# Covering a strand-and-loop patch on an FMN-binding domain protein

## The surface being covered

The binder covers a small patch of strands and their connecting loops on an FMN-binding domain-containing protein from an unclassified member of the Elusimicrobiota. The patch mixes an exposed aromatic ring, a few small polar residues and several charges. The binder is a 63-residue bundle of three helices, and helices 1 and 3 make the contacts. Every structure here, and every verdict on binding, was computed; nothing was measured in a laboratory.

Target sequence: MILSQKDALALAFPAATTVERRTAFLSDSQVRAAEKAAQSKIETKVWTYYVGRSSAGVTGTAYFESHVVRAMDETFMVVVEPDGKVRFVEILSFCEPDEYLASKRWLGQFKGRPLDEELLLRRGLRNITGASLTSEAITRGVRRVLAVHGALNDLPPNVVD

Starting binder sequence: DEEADELLADLVEYLRSRFGGDKAELVNEAIEKLKKVFAEDPSSLEAFREAIDKVLDEVRKKQ

At the center of the patch is the target's F25. In the starting model, the binder's L11 and Y14 on helix 1 and I52 and L56 on helix 3 all packed against it, and I52 also reached the target's V46. To one side lay the target's R21, paired with the binder's E6 and D10; D10 also hydrogen-bonded to T23. To the other side, the binder's D53 hydrogen-bonded to T44 and to the backbone of K45, while R60 hydrogen-bonded to the backbone of F25 and L26. The binder's D57 formed a salt bridge with K45 but sat near the like-charged D28.

Each trial started from the best design so far, and its mutations were carried forward only if the result ranked better.

## The T44–K45 loop and the R21 side

Trial 1 combined D53E and R60L, both on helix 3. The pair ranked far worse than the starting design. D53 had held T44 and the backbone of K45, and R60 the backbone of F25 and L26, but the variant gave no dependable model from which to read new contacts. L60 has no polar group to replace R60's hydrogen bonds, which may have contributed; the share due to each mutation is unknown.

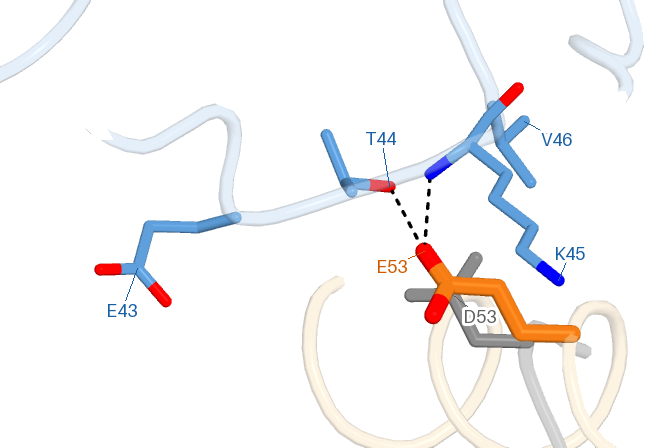
The binder's D53E mutation, with the old side chain in gray, the new one in orange and the target's E43, T44, K45 and V46 in blue. In every panel, a dashed line is a polar contact in that particular model; the description keeps to bonds found in a majority of the models.

Trial 2 made a single mutation on helix 1, E6V. It ranked about the same, so E6 stayed. E6 had both packed against the target's R21 and paired with its charge; V6 kept the packing and lost the salt bridge. Perhaps the nonpolar contact made up for the missing charge.

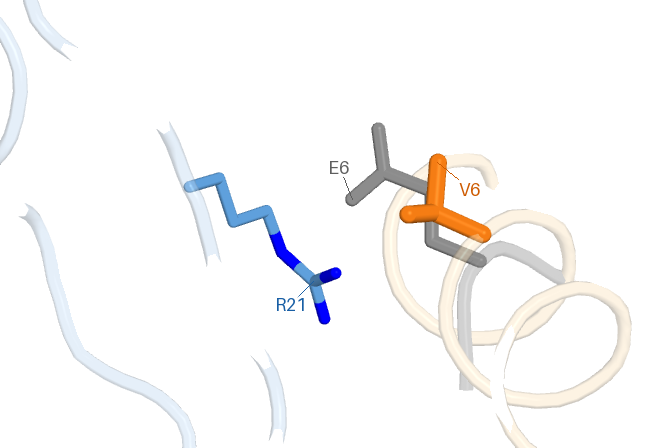
The binder's E6V mutation beside the target's R21.

## Around F25

Trial 3 changed two helix 1 residues together, L11K and Y14H. This was predicted to impair binding severely. Both original side chains had packed on the target's F25, and the altered binder could not be placed reliably. A likely factor is that L11K put a charge where a nonpolar side chain had met an aromatic ring, though Y14H was not tested separately.

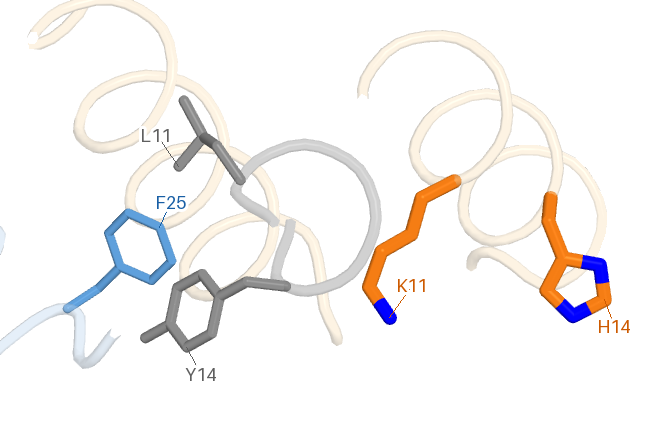
The binder's L11K and Y14H mutations, laid onto the earlier design's pose, near the target's F25.

Trial 4 turned to helix 3 with I52T and L56M. It, too, ranked far worse. I52 had packed on F25 and V46, and L56 on F25 and K45; no trustworthy arrangement replaced them. T52 is smaller and more polar than isoleucine, which plausibly weakened the nonpolar contact, but the pair leaves M56 unjudged.

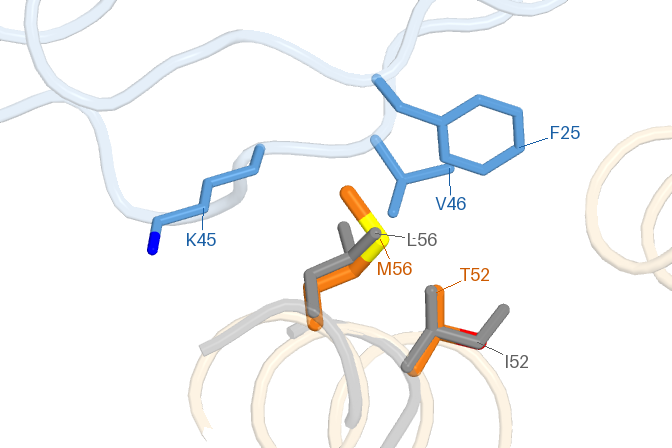
The binder's I52T and L56M mutations, with the target's F25, K45 and V46.

Trial 5 made one mutation, L56F. By itself it was predicted to diminish binding by a large margin. L56 had lain against F25 and K45, and with F56 the modelled interface lost its certainty. Phenylalanine is bulkier than leucine, so lack of room is a reasonable guess.

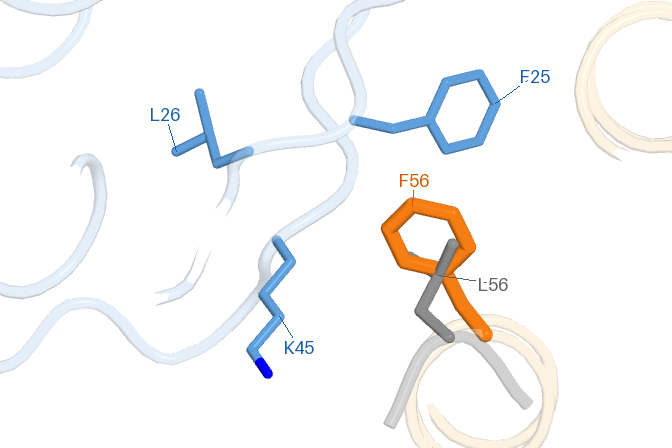
The binder's L56F mutation, with the target's F25, L26 and K45.

Trial 6 returned to helix 1 with L11Y and Y14F, and the result ranked far worse. The two positions still offered aromatic rings to F25, yet the model did not settle on a believable interface. The contacts don't explain why, and the mutations cannot be separated here.

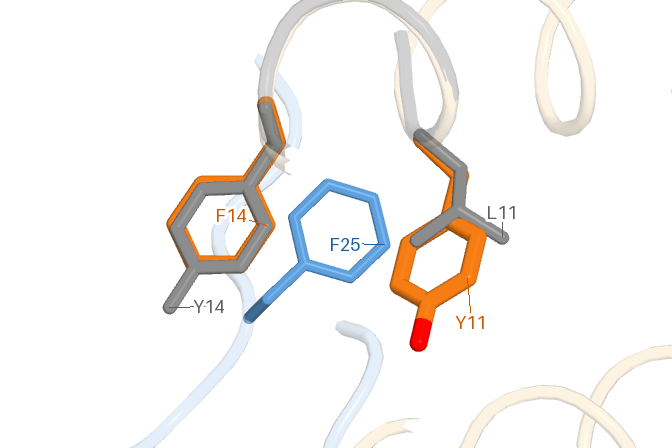
The binder's L11Y and Y14F mutations near the target's F25.

## The R21 side and its neighbors

Trial 7 joined E6L on helix 1 to D53V on helix 3. Binding was predicted to be greatly impaired. E6 had met R21, and D53 had hydrogen-bonded to T44 and the backbone of K45; afterwards neither region could be read with confidence. V53 cannot make side-chain hydrogen bonds, a probable handicap beside this polar loop.

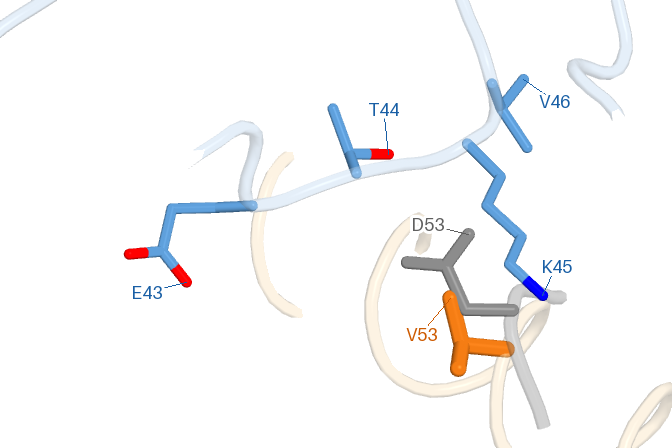
The binder's D53V mutation, with the target's E43, T44, K45 and V46.

Trial 8 tested E6L alone. It ranked better and became the best design so far. L6 still packed on R21 but no longer paired with its charge; instead, the binder's E3 gained a salt bridge to R21. That transfer of the charge pairing may be what helped. Set beside trial 7, which differed only by D53V, this result also points to V53 as the damaging change there.

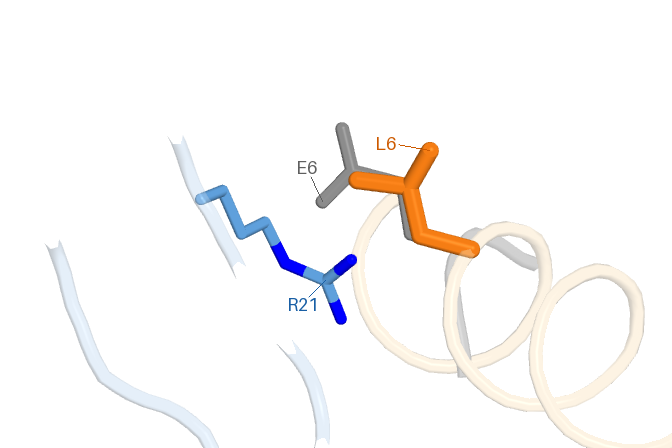
The binder's E6L mutation beside the target's R21.

Trial 9 paired E3K on helix 1 with L56P on helix 3. It ranked far worse than the new best. E3 had formed a salt bridge with R21 and a hydrogen bond to T48, while L56 had packed on F25 and K45; the variant's pose was too uncertain to show what replaced them. K3 would bring a positive charge toward the positive R21, and that probably counted against it, but P56 was changed at the same time.

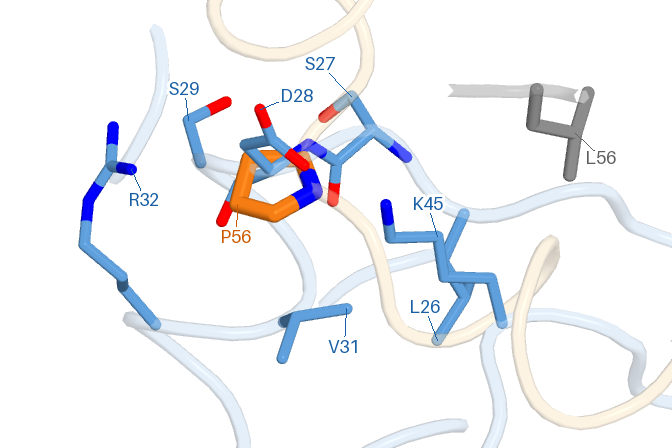
The binder's L56P mutation, laid onto the earlier design's pose, with the target's L26, S27, D28, S29, V31, R32 and K45.

Trial 10 combined E3W with R49L, the latter on helix 3. The design ranked worse, though its pose stayed readable. W3 made no lasting contact with the target, so E3's links to R21 and T48 were gone. L49 packed on V46 as R49 had. Elsewhere, D53 lost its contacts with T44 and packed on K45 instead. The missing charge at position 3 is one plausible cause.

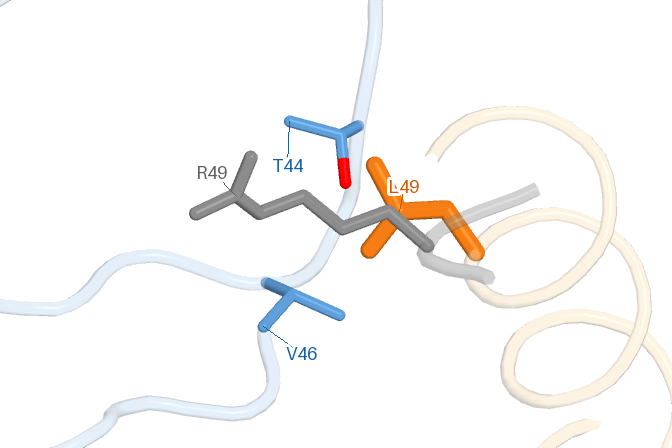
The binder's R49L mutation, with the target's T44 and V46.

Trial 11 altered two acidic residues on helix 1, E3M and D10N. Predicted binding fell sharply. Before, E3 and D10 had both paired with R21, and D10 had also hydrogen-bonded to T23 and packed on T23 and F25; afterwards the interface was no longer well defined. Losing two negative charges near R21 likely mattered, but the pair does not show how much belongs to D10N.

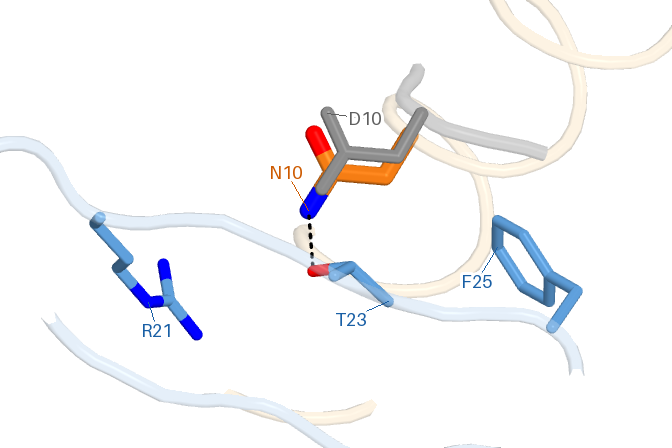
The binder's D10N mutation, with the target's R21, T23 and F25.

Trial 12 made only E3V, and it ranked worse. V3 found no stable partner on the target, giving up both the salt bridge to R21 and the hydrogen bond to T48. With no other mutation present, the loss can be assigned to position 3, presumably because valine has neither charge nor polarity to offer.

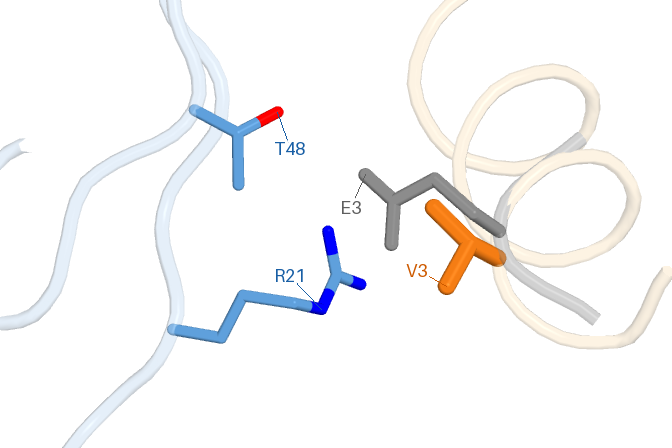
The binder's E3V mutation, with the target's R21 and T48.

## From V46 across to F25

Trial 13 brought together K33E on helix 2 and R49K on helix 3. The pair was predicted to improve binding and was carried forward. K49 kept the packing on V46 that R49 had made, and L7 now packed there as well. Residue 33 touched the target neither before nor after. The added L7 contact may have helped, but neither mutation can claim the gain.

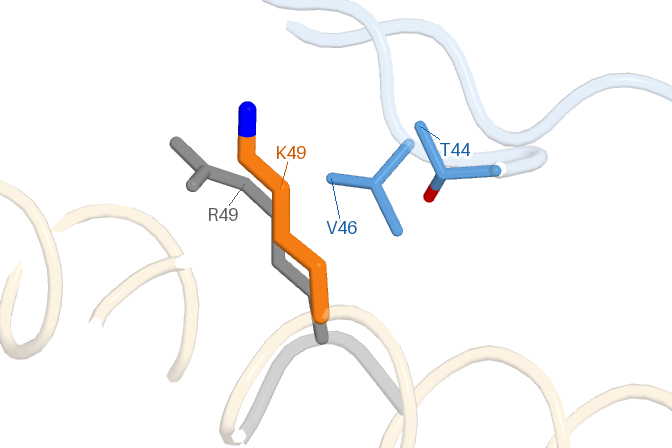
The binder's R49K mutation, with the target's T44 and V46.

Trial 14 put D53A and R60H together on helix 3. The combination ranked far worse. D53 had bonded to T44 and the backbone of K45, and R60 to the backbone of F25 and L26; the new model was too unsure to trace either set. A53 lacks any polar side-chain group, a likely part of the problem, while the effect of H60 remains open.

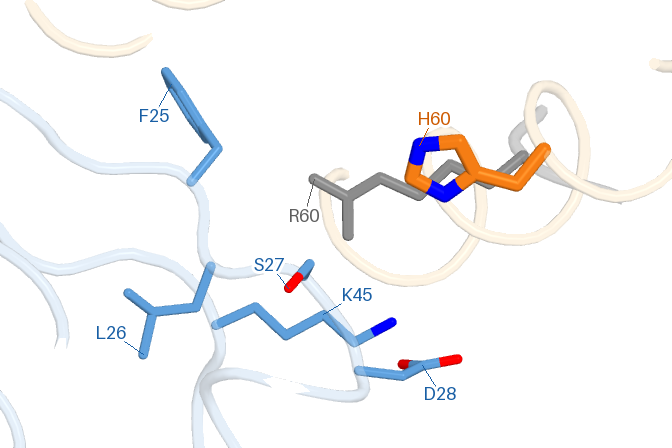
The binder's R60H mutation, with the target's F25, L26, S27, D28 and K45.

Trial 15 coupled E3Y with Y14F on helix 1, and the result ranked worse. Y3 exchanged the salt bridge to R21 for a hydrogen bond and packing on T48. F14 still packed on F25, and L7 now did so too. These new contacts apparently did not repay the lost charge pairing, although Y14F may have played a part.

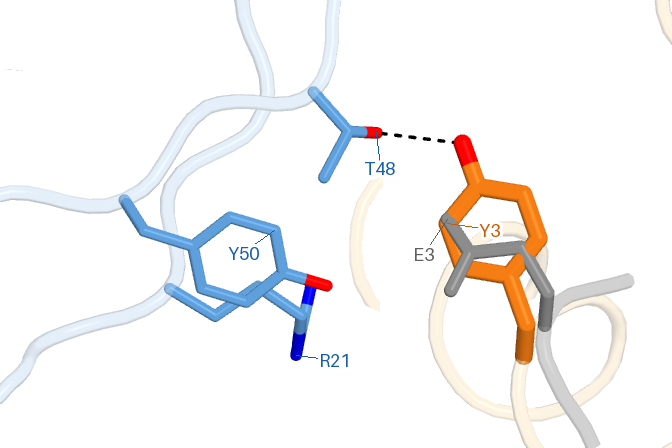
The binder's E3Y mutation, with the target's R21, T48 and Y50.

Trial 16 tried L56P on its own. Binding was predicted to be drastically impaired. L56 had packed on F25 and K45, and no firm interface emerged with P56. Proline fits poorly within a helix, so the helix itself may have been disturbed.

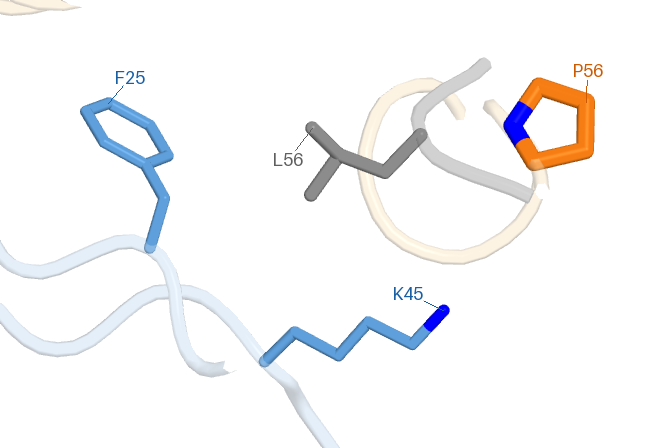
The binder's L56P mutation, with the target's F25 and K45.

Trial 17 made a single helix 1 mutation, L7M. It ranked about the same, and L7 was kept. M7 packed on V46 just as L7 had, which suits an exchange between two nonpolar side chains of similar size.

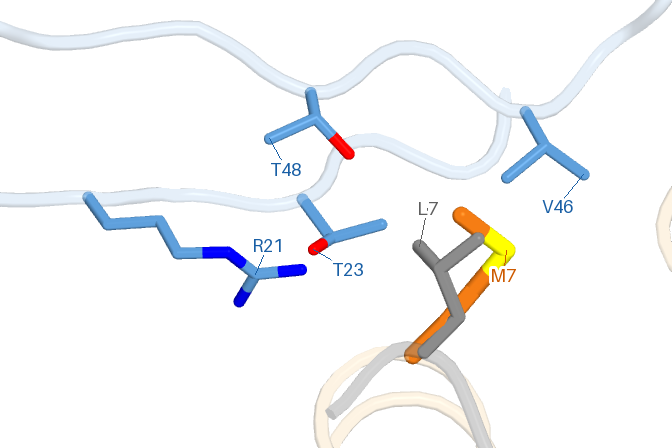
The binder's L7M mutation, with the target's R21, T23, V46 and T48.

Trial 18 combined L11F on helix 1 with L34I on helix 2. It ranked better and replaced the best design so far. F11 packed on F25, as L11 had, while residue 34 had no target contact in either version. A larger aromatic surface against F25 may have helped, but L34I was not separated from it.

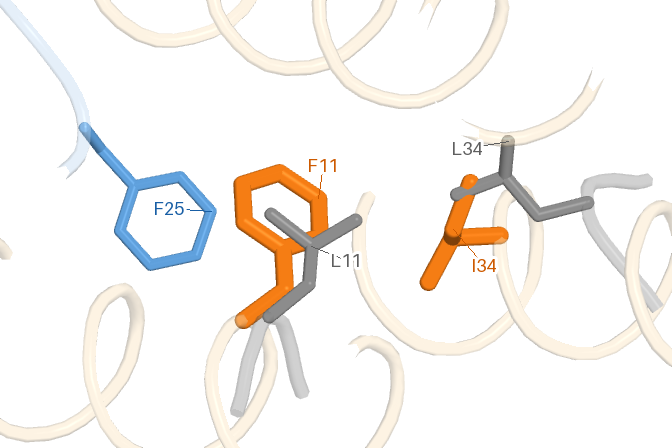
The binder's L11F and L34I mutations near the target's F25.

## The final design

The design from trial 18 was the overall best, and it ranked far better than the starting one. It carries E6L, L11F, K33E, L34I and R49K, and its interface was modelled with confidence.

Final binder sequence: DEEADLLLADFVEYLRSRFGGDKAELVNEAIEEIKKVFAEDPSSLEAFKEAIDKVLDEVRKKQ

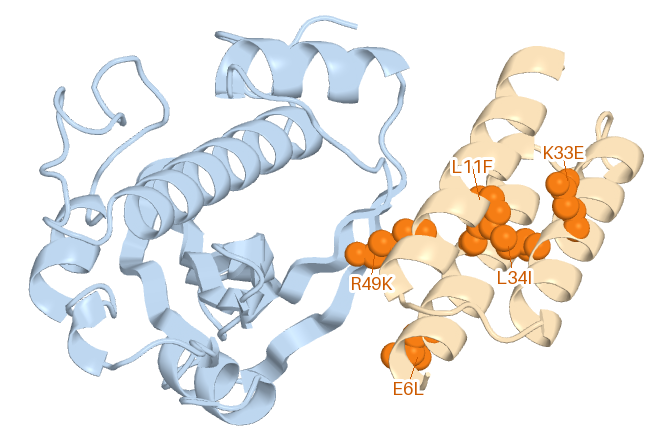
The whole final complex, with the target in pale blue, the binder in pale orange and the side chains that differ from the start as orange spheres.

## What this target wants from a binder

The predictions favor a nonpolar center against the target's F25, flanked by acidic residues. On helix 3, L56 is the clearest requirement: phenylalanine and proline each failed badly alone. I52 also belongs to this center, though its only replacement, threonine, was tested alongside L56M. On helix 1, position 11 favors a nonpolar side chain. Phenylalanine appeared in a better design, but lysine and tyrosine appeared in much worse ones, always with a second mutation. Y14 is best kept, since its replacements were never tested alone.

Near R21, the predictions favor a negative charge at position 3 and leucine at position 6. Every replacement of E3 ranked worse, and valine did so alone. D10 should stay acidic as a precaution, because its one replacement came with E3M.

By the T44–K45 loop, D53 looks hard to replace. Glutamate, valine and alanine all accompanied large losses, and the valine result is the most clearly attributable. R60 deserves the same caution, although both of its replacements were paired with changes at D53. Against V46, leucine or methionine serves at position 7, and lysine at position 49 appeared in a better design.

What to avoid, then, is losing the acid at position 3 or 53, putting a charge among the side chains facing F25, or placing bulk or proline at position 56. D57, which pairs with K45 but sits near D28, was never varied and remains an open question.